# Mutational analysis of a nanobody designed against a DUF6894 family protein

The target was a DUF6894 family protein from Acetobacteraceae, possibly a single domain of it. Its site combined a helical face, adjoining strand residues and an acidic loop.

Target sequence: MPRFFFDIDDGETQSTDEEGTELLDGEAASREATSVLPEIARNRRLGGNRRDLTCDVRNGGGQVIFTTSLSQVGRWLKQPLQEVS

Starting nanobody (VHH): EVQLVESGGGLVEAGGSLRLSCVASGLTSLLYTMAWFRQVPGQEREFVSHIGSSGGSTYYADSVKGRFTISRDNAKNAMYLQMNELKPDDTAVYYCAAMLPNYGSPSDPSGVEFWGQGTQVTVSS

Co-folded model of the target and the binder:
């Protein structure tokens, strides 16, 4: 089976996959990349009001063939710790 | 929820063998690599062995090369450590670990996404 490489950036740490994973084809690789980002978001406690996670899929030739991202943006419409006056 | 459950630890005489198993539940991504670490009380966790997500890429700490063999069965979501020629210095709690590839070195515990609860291995002289 062809081998694909998954480079992940969670907004704080960027990793480069040098191991790779044998998968049926590029569509299988795209599904794995898409499904792993929600797992990372659930497991890693990332700070701030914005989370931007990305995963790039590279083939055996080193070419990026698919990219996917997950972004969550929060903002205060009222300050949660406003003074009582 | 992801759980890693080790089994196969116990008491064994020096020169003996044990086989550790780690079964993962809730770990549905095919991207995870897996590893064994061990820990003696009062010391940091020490890398033992690592296996790639597809099972072909294996790494061993120098202290266990030639005596330990890592393997995995992805159909069962299981990883194994065959430990032969055990020495008293192999006495430790052995932890199963799952990590995404190249989040640091394969031997770096800071890259571990999920840890098991550990299984005790005690080697008597």
């Amino acid at each position: 089976m062809p081998r694909f490489f998954f480079d992940i950036d969670d907004g704080e740490t960027q990793s480069t996959d040098e191991e790779g994973t044998e998968l049926l084809d590029g569509e299988a690789a795209s599904r794995e990349a898409t499904s792993v980002l929600p797992e990372i978001a659930r497991n890693r406690r990332l700070g701030g009001n914005r989370r931007d996670l990305t995963c790039d899929v590279r083939n055996g030739g080193g070419q990026v063939i698919f990219t996917t991202s997950l972004s969550q943006v929060g903002r205060w419409l009222k300050q949660p710790l406003q003074e009582v006056s | 929820e992801v759980q890693l459950v080790e089994s196969g630890g116990g008491l064994v005489e020096a020169g003996g063998s044990l086989r550790l198993s780690c079964v993962a539940s809730g770990l549905t991504s095919l991207l995870y690599t897996m590893a064994w670490f061990r820990q003696v009380p009062g010391q940091e966790r020490e890398f033992v062995s690592h296996i790639g997500s597809s099972g072909g890429s294996t790494y061993y700490a120098d202290s266990v090369k030639g005596r330990f063999t890592i393997s995995r069965d992805n159909a069962k979501n299981a990883m194994y450590l065959q430990m032969n020629e055990l020495k008293p210095d192999d006495t430790a709690v052995y932890y199963c670990a799952a990590m995404l590839p190249n989040y640091g070195s394969p031997s770096d515990p800071s890259g571990v996404e999920f840890w098991g609860q550990g299984t005790q291995v005690t080697v008597s002289s």

All structures and effects on binding described here came from computational prediction, not from experiment. Residues were numbered sequentially along each chain, without an antibody scheme. Each step was compared with the reference, the best design up to that point. Mutations always refer to the binder.

## 1. S29->P, L31->H, S54->D and P106->L

In CDR1, S29 grazed the target helix, and L31 packed against target F6, T21, E32 and V36. S54 in CDR2 hydrogen-bonded to the backbone of target E22, while P106 in CDR3 had no persistent contact.

The combination was predicted to be very harmful, and no reliable binding mode emerged. Polar histidine may have suited the partly hydrophobic patch poorly, and aspartate added charge near an acidic loop, but neither effect was isolated.

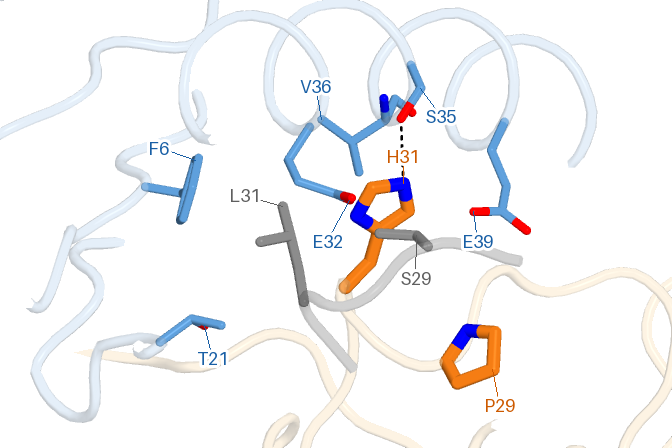
L31->H and S29->P near target F6, T21, E32 and V36, with old side chains gray, new ones orange and target residues blue. These views use one predicted model apiece and draw its polar contacts as dashes; the text follows the consensus of the predictions, so the two can differ.

## 2. L30->I and F114->Y

L30 in CDR1 lay against target L23 and E32, bonding to the latter through its backbone. F114 in CDR3 rested on target N43.

The pair was predicted to destabilize the complex. Y114 gained hydrogen bonds to target E39 and N43, but I30 retained only its packing against E32. Those losses may have outweighed the added polar contacts.

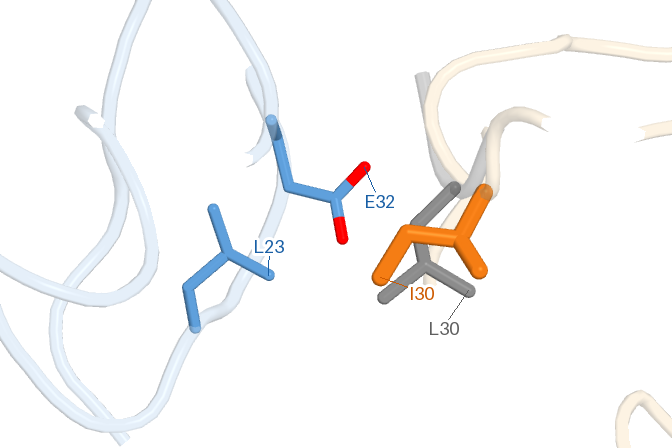
L30->I beside target L23 and E32.

## 3. L30->M and F114->L

The same two residues, contacting target L23, E32 and N43, were replaced with aliphatic side chains.

This too was predicted to be harmful. M30 preserved the leucine's contacts, whereas L114 disengaged. Binder N102 gained a hydrogen bond to the backbone of target F6, and binder L100 lost target V36. Reduced CDR3 packing was a possible cause.

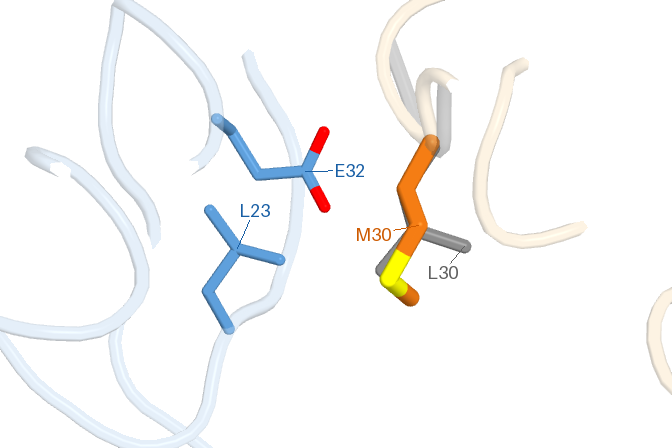
L30->M beside target L23 and E32.

## 4. S53->K

S53 in CDR2 hydrogen-bonded to target T21 and the backbone of G20.

Lysine was predicted to stabilize the complex greatly, and this design became the reference. K53 formed a salt bridge with target D17, lay along E19 and G20, bonded to E19 through its backbone and kept a hydrogen bond to T21. The binder shifted: its V2 and T28 reached target E39, its L30 exchanged target E32 for T21, and its L31 left T21. A long, positive side chain probably complemented the acidic loop better than serine.

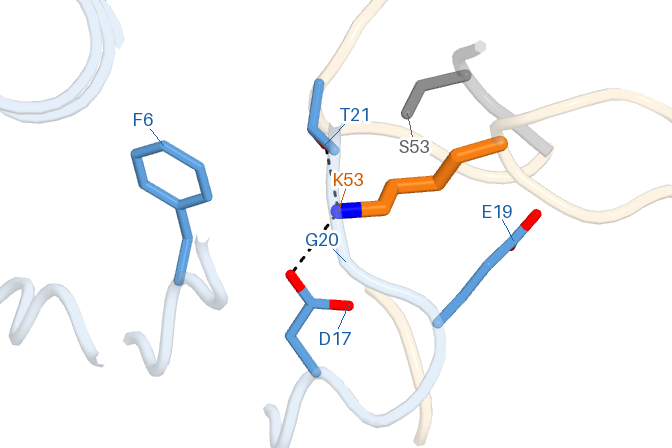
S53->K with target D17, E19, G20 and T21.

## 5. G26->L, L31->D, Y32->F and N102->D

In CDR1, G26 brushed target E39, L31 contacted F6, E32 and V36, and Y32 touched V36 while hydrogen-bonding to E39. N102 in CDR3 bonded to the backbone of target T16.

Together, the mutations were predicted to be severely harmful, leaving the binder's placement uncertain. Two new carboxylates facing an acidic target and the loss of the tyrosine hydroxyl were plausible, unseparated causes. The reference was kept.

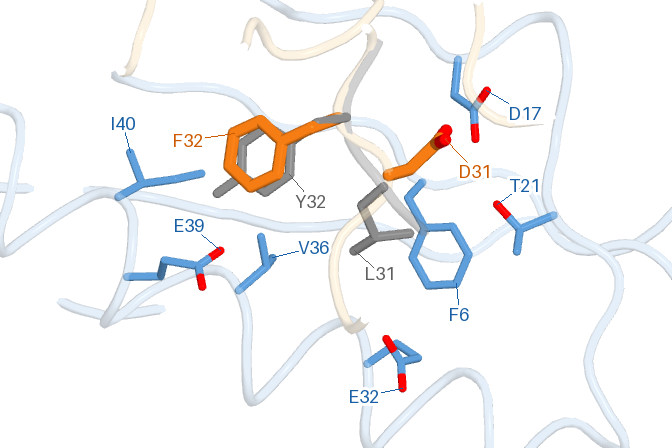
L31->D and Y32->F, overlaid on the reference pose, near target F6, E32, V36 and E39.

## 6. L27->I and G52->P

L27 in CDR1 and G52 in CDR2 made only marginal contact with target E39 and E19, respectively.

A large destabilization was predicted, with no dependable pose. Such faint contacts did not explain it, although proline may have distorted the backbone leading into binder K53.

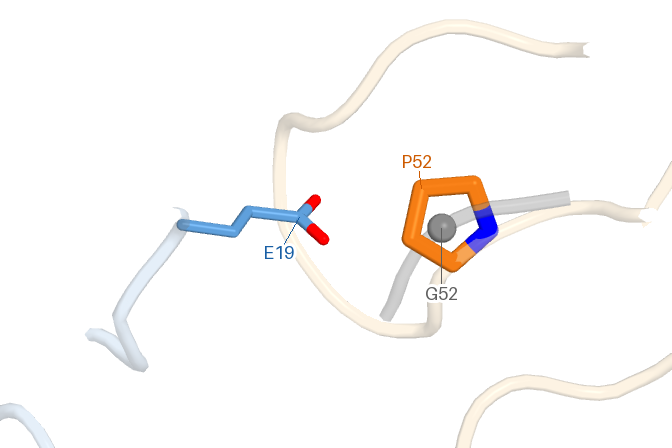
G52->P, overlaid on the reference pose, near target E19.

## 7. S107->T

S107 in CDR3 had no lasting contact with the target.

The mutation was predicted to be harmless but offered no gain, so it was not retained. Threonine also stayed off the interface, where an extra methyl group presumably mattered little.

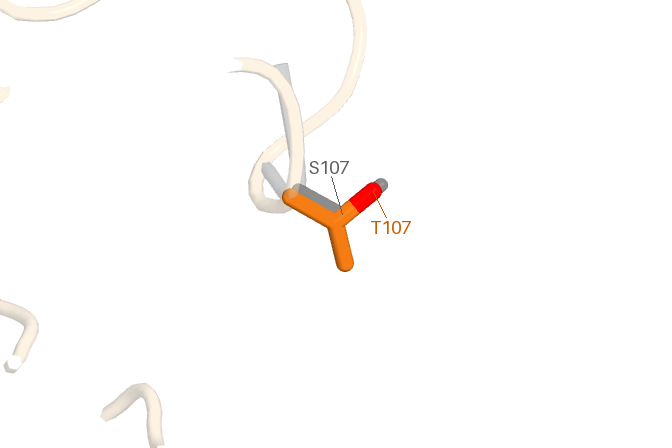
S107->T, with no target residue close enough to draw.

## 8. K53->N

K53 held the salt bridge to target D17 and contacted E19, G20 and T21.

Asparagine was predicted to destabilize the complex sharply. Only the hydrogen bond to target T21 survived, the pose moved, and binder V2 and T28 lost target E39. Like serine, asparagine apparently lacked the reach and charge needed to engage D17.

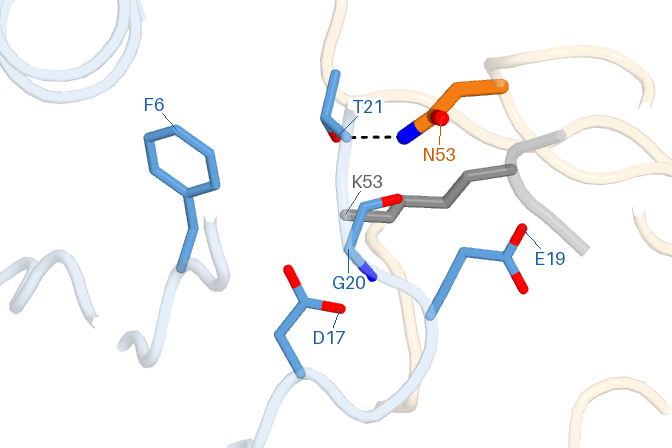
K53->N with target D17, E19, G20 and T21.

## 9. S29->V, T33->E, Y103->Q and G111->S

Y103 in CDR3 hydrogen-bonded to target D10 and R44 and packed against D10, T13 and S15. The other three residues, in CDR1 and CDR3, made no consistent contact.

The set was predicted to be helpful and became the reference. Q103 kept target T13, S15 and R44 but lost D10, while E33 brought a like charge near target E19. Binder L27 and Y32 gained packing against target E39 and I40, respectively, as binder V2 and T28 released E39. These mixed changes did not clearly explain the gain.

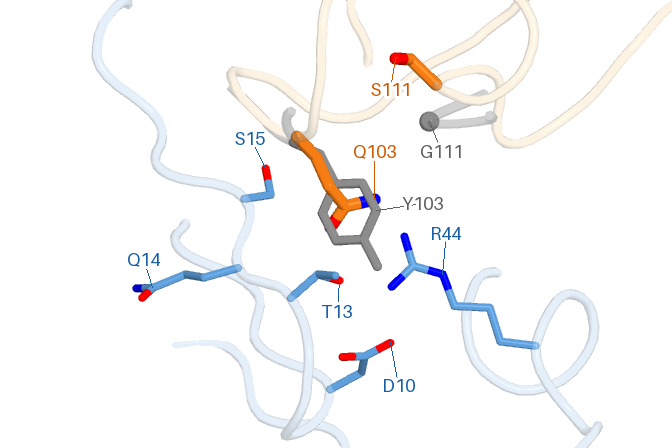
Y103->Q and G111->S, with target D10, T13, S15 and R44.

## 10. P109->S

P109 in CDR3 lay outside the interface.

Serine was predicted to be harmless, and the reference stood. It made no steady contact either, suggesting that proline's rigidity was dispensable here.

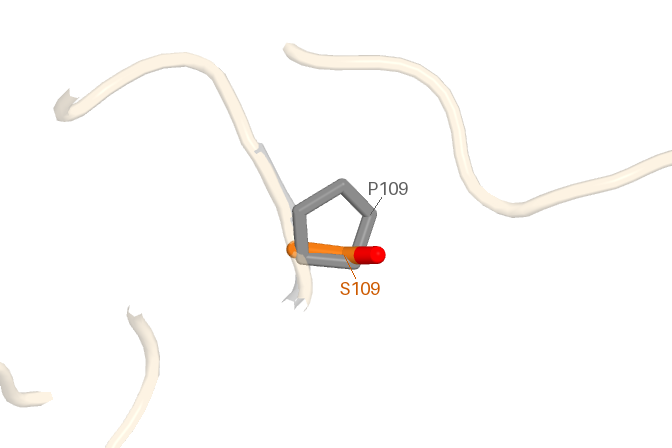
P109->S, with no target residue within drawing range.

## 11. V29->F, E33->T, Q103->R and S111->G

Q103 contacted target T13, S15 and R44, and E33 sat near target E19. V29 and S111 had no regular partners.

The predicted effect was neutral, leaving the reference unchanged. R103 formed a salt bridge with target D10 but approached the positive R44, and these effects may have cancelled. T33 removed the like-charge pairing, while CDR1 contacts rearranged along the helix. Binder E33 and S111 thus appeared nonessential, at least in this combination.

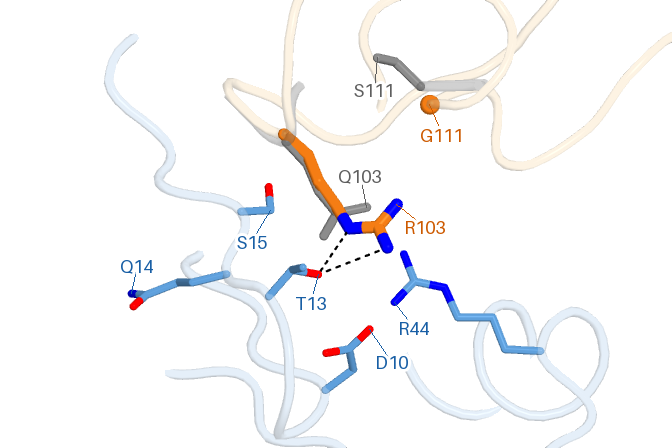
Q103->R and S111->G, with target D10, T13, S15 and R44.

## 12. L100->F and F114->L

In CDR3, L100 packed against target I8, S15 and I40, and F114 against E39 and N43.

The exchange was predicted to be harmless overall and was not adopted. F100 contacted target I8, V36 and I40, L114 only skimmed N43, and binder L27 and Y32 lost some helix packing. The larger hydrophobic group at position 100 may have offset these losses, since F114->L had accompanied a decline in step 3.

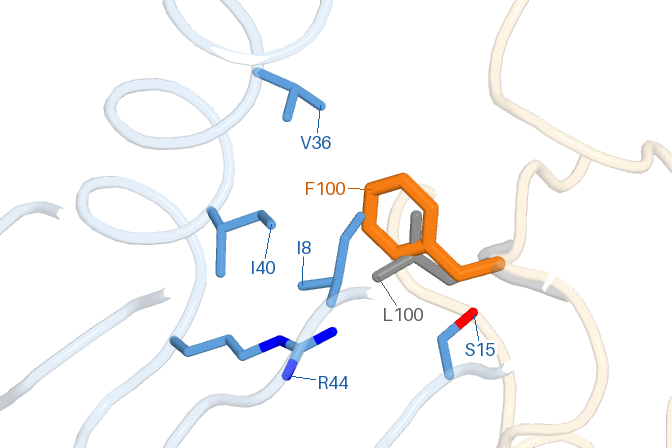
L100->F with target I8, S15, V36 and I40.

## 13. K53->G, P101->V, N102->L and F114->L

K53 engaged target D17 and E19 through T21. In CDR3, P101 bonded through its backbone to target S15, N102 bonded to the T16 backbone, and F114 lay against E39 and N43.

These mutations were predicted to be highly harmful, and the binder could not be placed with confidence. Losing lysine might have sufficed, given step 8, but the CDR3 changes could also have contributed.

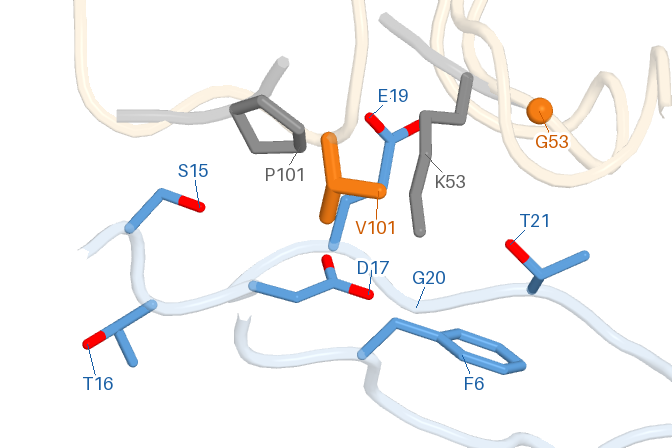
K53->G and P101->V near target S15, T16, D17 and E19.

## 14. M34->R and S107->T

Neither M34 in CDR1 nor S107 in CDR3 touched the target consistently.

The pair was predicted to stabilize the complex and became the reference. Both new residues remained off the interface, but binder V2 regained target E39 as binder L27 left it, and binder T28 engaged target E32 and S35. The neutral result of step 7 pointed toward R34, although it came from an earlier reference. Any effect was probably indirect, through loop shape or overall charge.

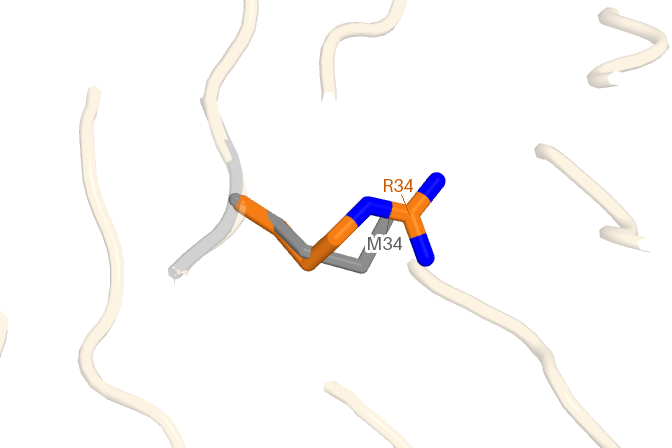
M34->R, with no target residue near enough to show.

## 15. Y32->K and N102->Y

Y32 packed against target V36 and E39 and hydrogen-bonded to E39. N102 contacted target T16 and bonded to its backbone.

A strongly harmful effect was predicted, with no trustworthy pose. Lysine may have been unable to replace the ring's packing despite the nearby acid, or tyrosine may have crowded the target loop.

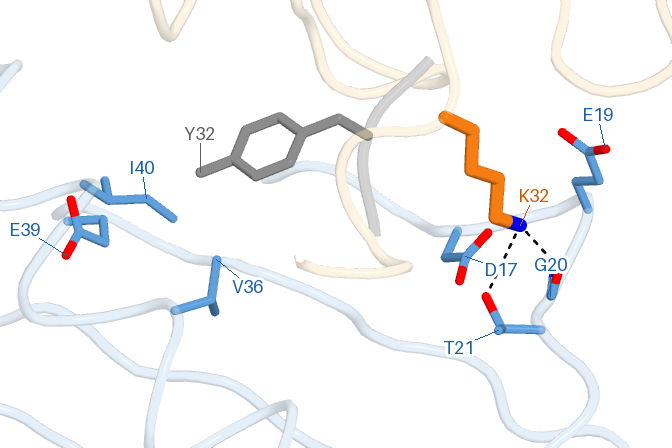
Y32->K near target V36, E39 and I40.

## 16. L30->M

L30 rested on target T21 and bonded to it through its backbone.

Methionine was predicted to be harmless, without displacing the reference. It kept both interactions and added contact with target L23. The tolerance was consistent with a hydrogen bond that did not depend on the side chain.

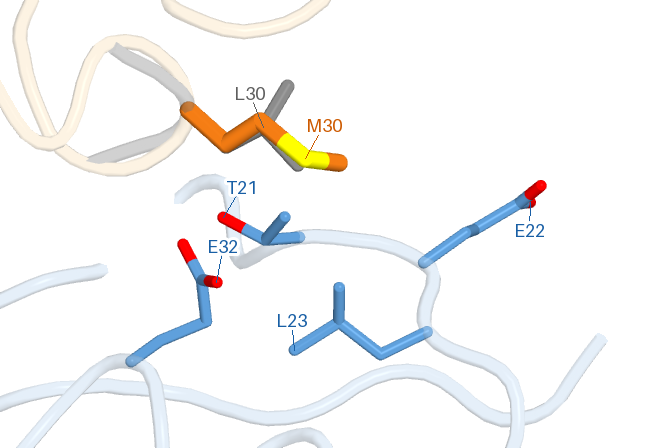
L30->M with target T21 and L23.

## Final design and requirements of the site

The best design came from step 14 and carried S29->V, T33->E, M34->R, S53->K, Y103->Q, S107->T and G111->S. Its interface was confidently modelled, and its complex was predicted to be much more stable than the starting one.

Final sequence: EVQLVESGGGLVEAGGSLRLSCVASGLTVLLYERAWFRQVPGQEREFVSHIGKSGGSTYYADSVKGRFTISRDNAKNAMYLQMNELKPDDTAVYYCAAMLPNQGSPTDPSSVEFWGQGTQVTVSS

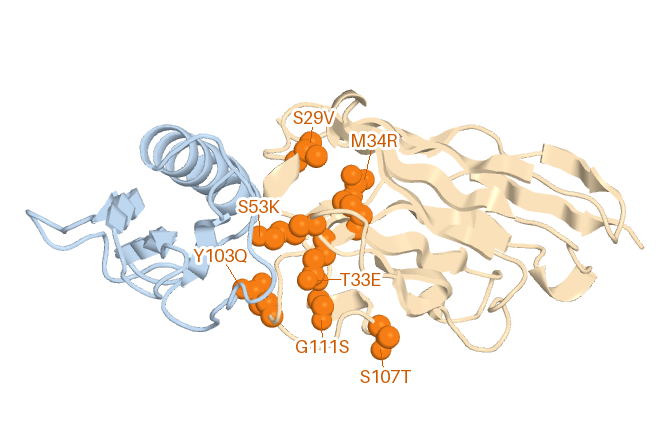
The final complex, with the target pale blue, the binder pale orange and side chains differing from the start as orange spheres.

The predictions most clearly favored a long, positive side chain at binder position 53, where lysine paired with target D17. Along the helix, they favored hydrophobic L31 against target F6 and V36, and Y32 for both packing and a hydrogen bond to target E39. In CDR3, the favored design placed a hydrophobic residue at 100 against target I8 and I40, P101 and N102 along target S15 and T16, E113 opposite target R44, and F114 against target N43. Support for these CDR1 and CDR3 positions came from contacts and combined mutations only.

Binder positions 30, 107 and 109 tolerated the single changes tested, and 103 accommodated several hydrogen-bonding side chains. The predictions argued against short, neutral residues at 53 and, less conclusively, against polar residues at 31, proline at 52, and replacing Y32 or N102.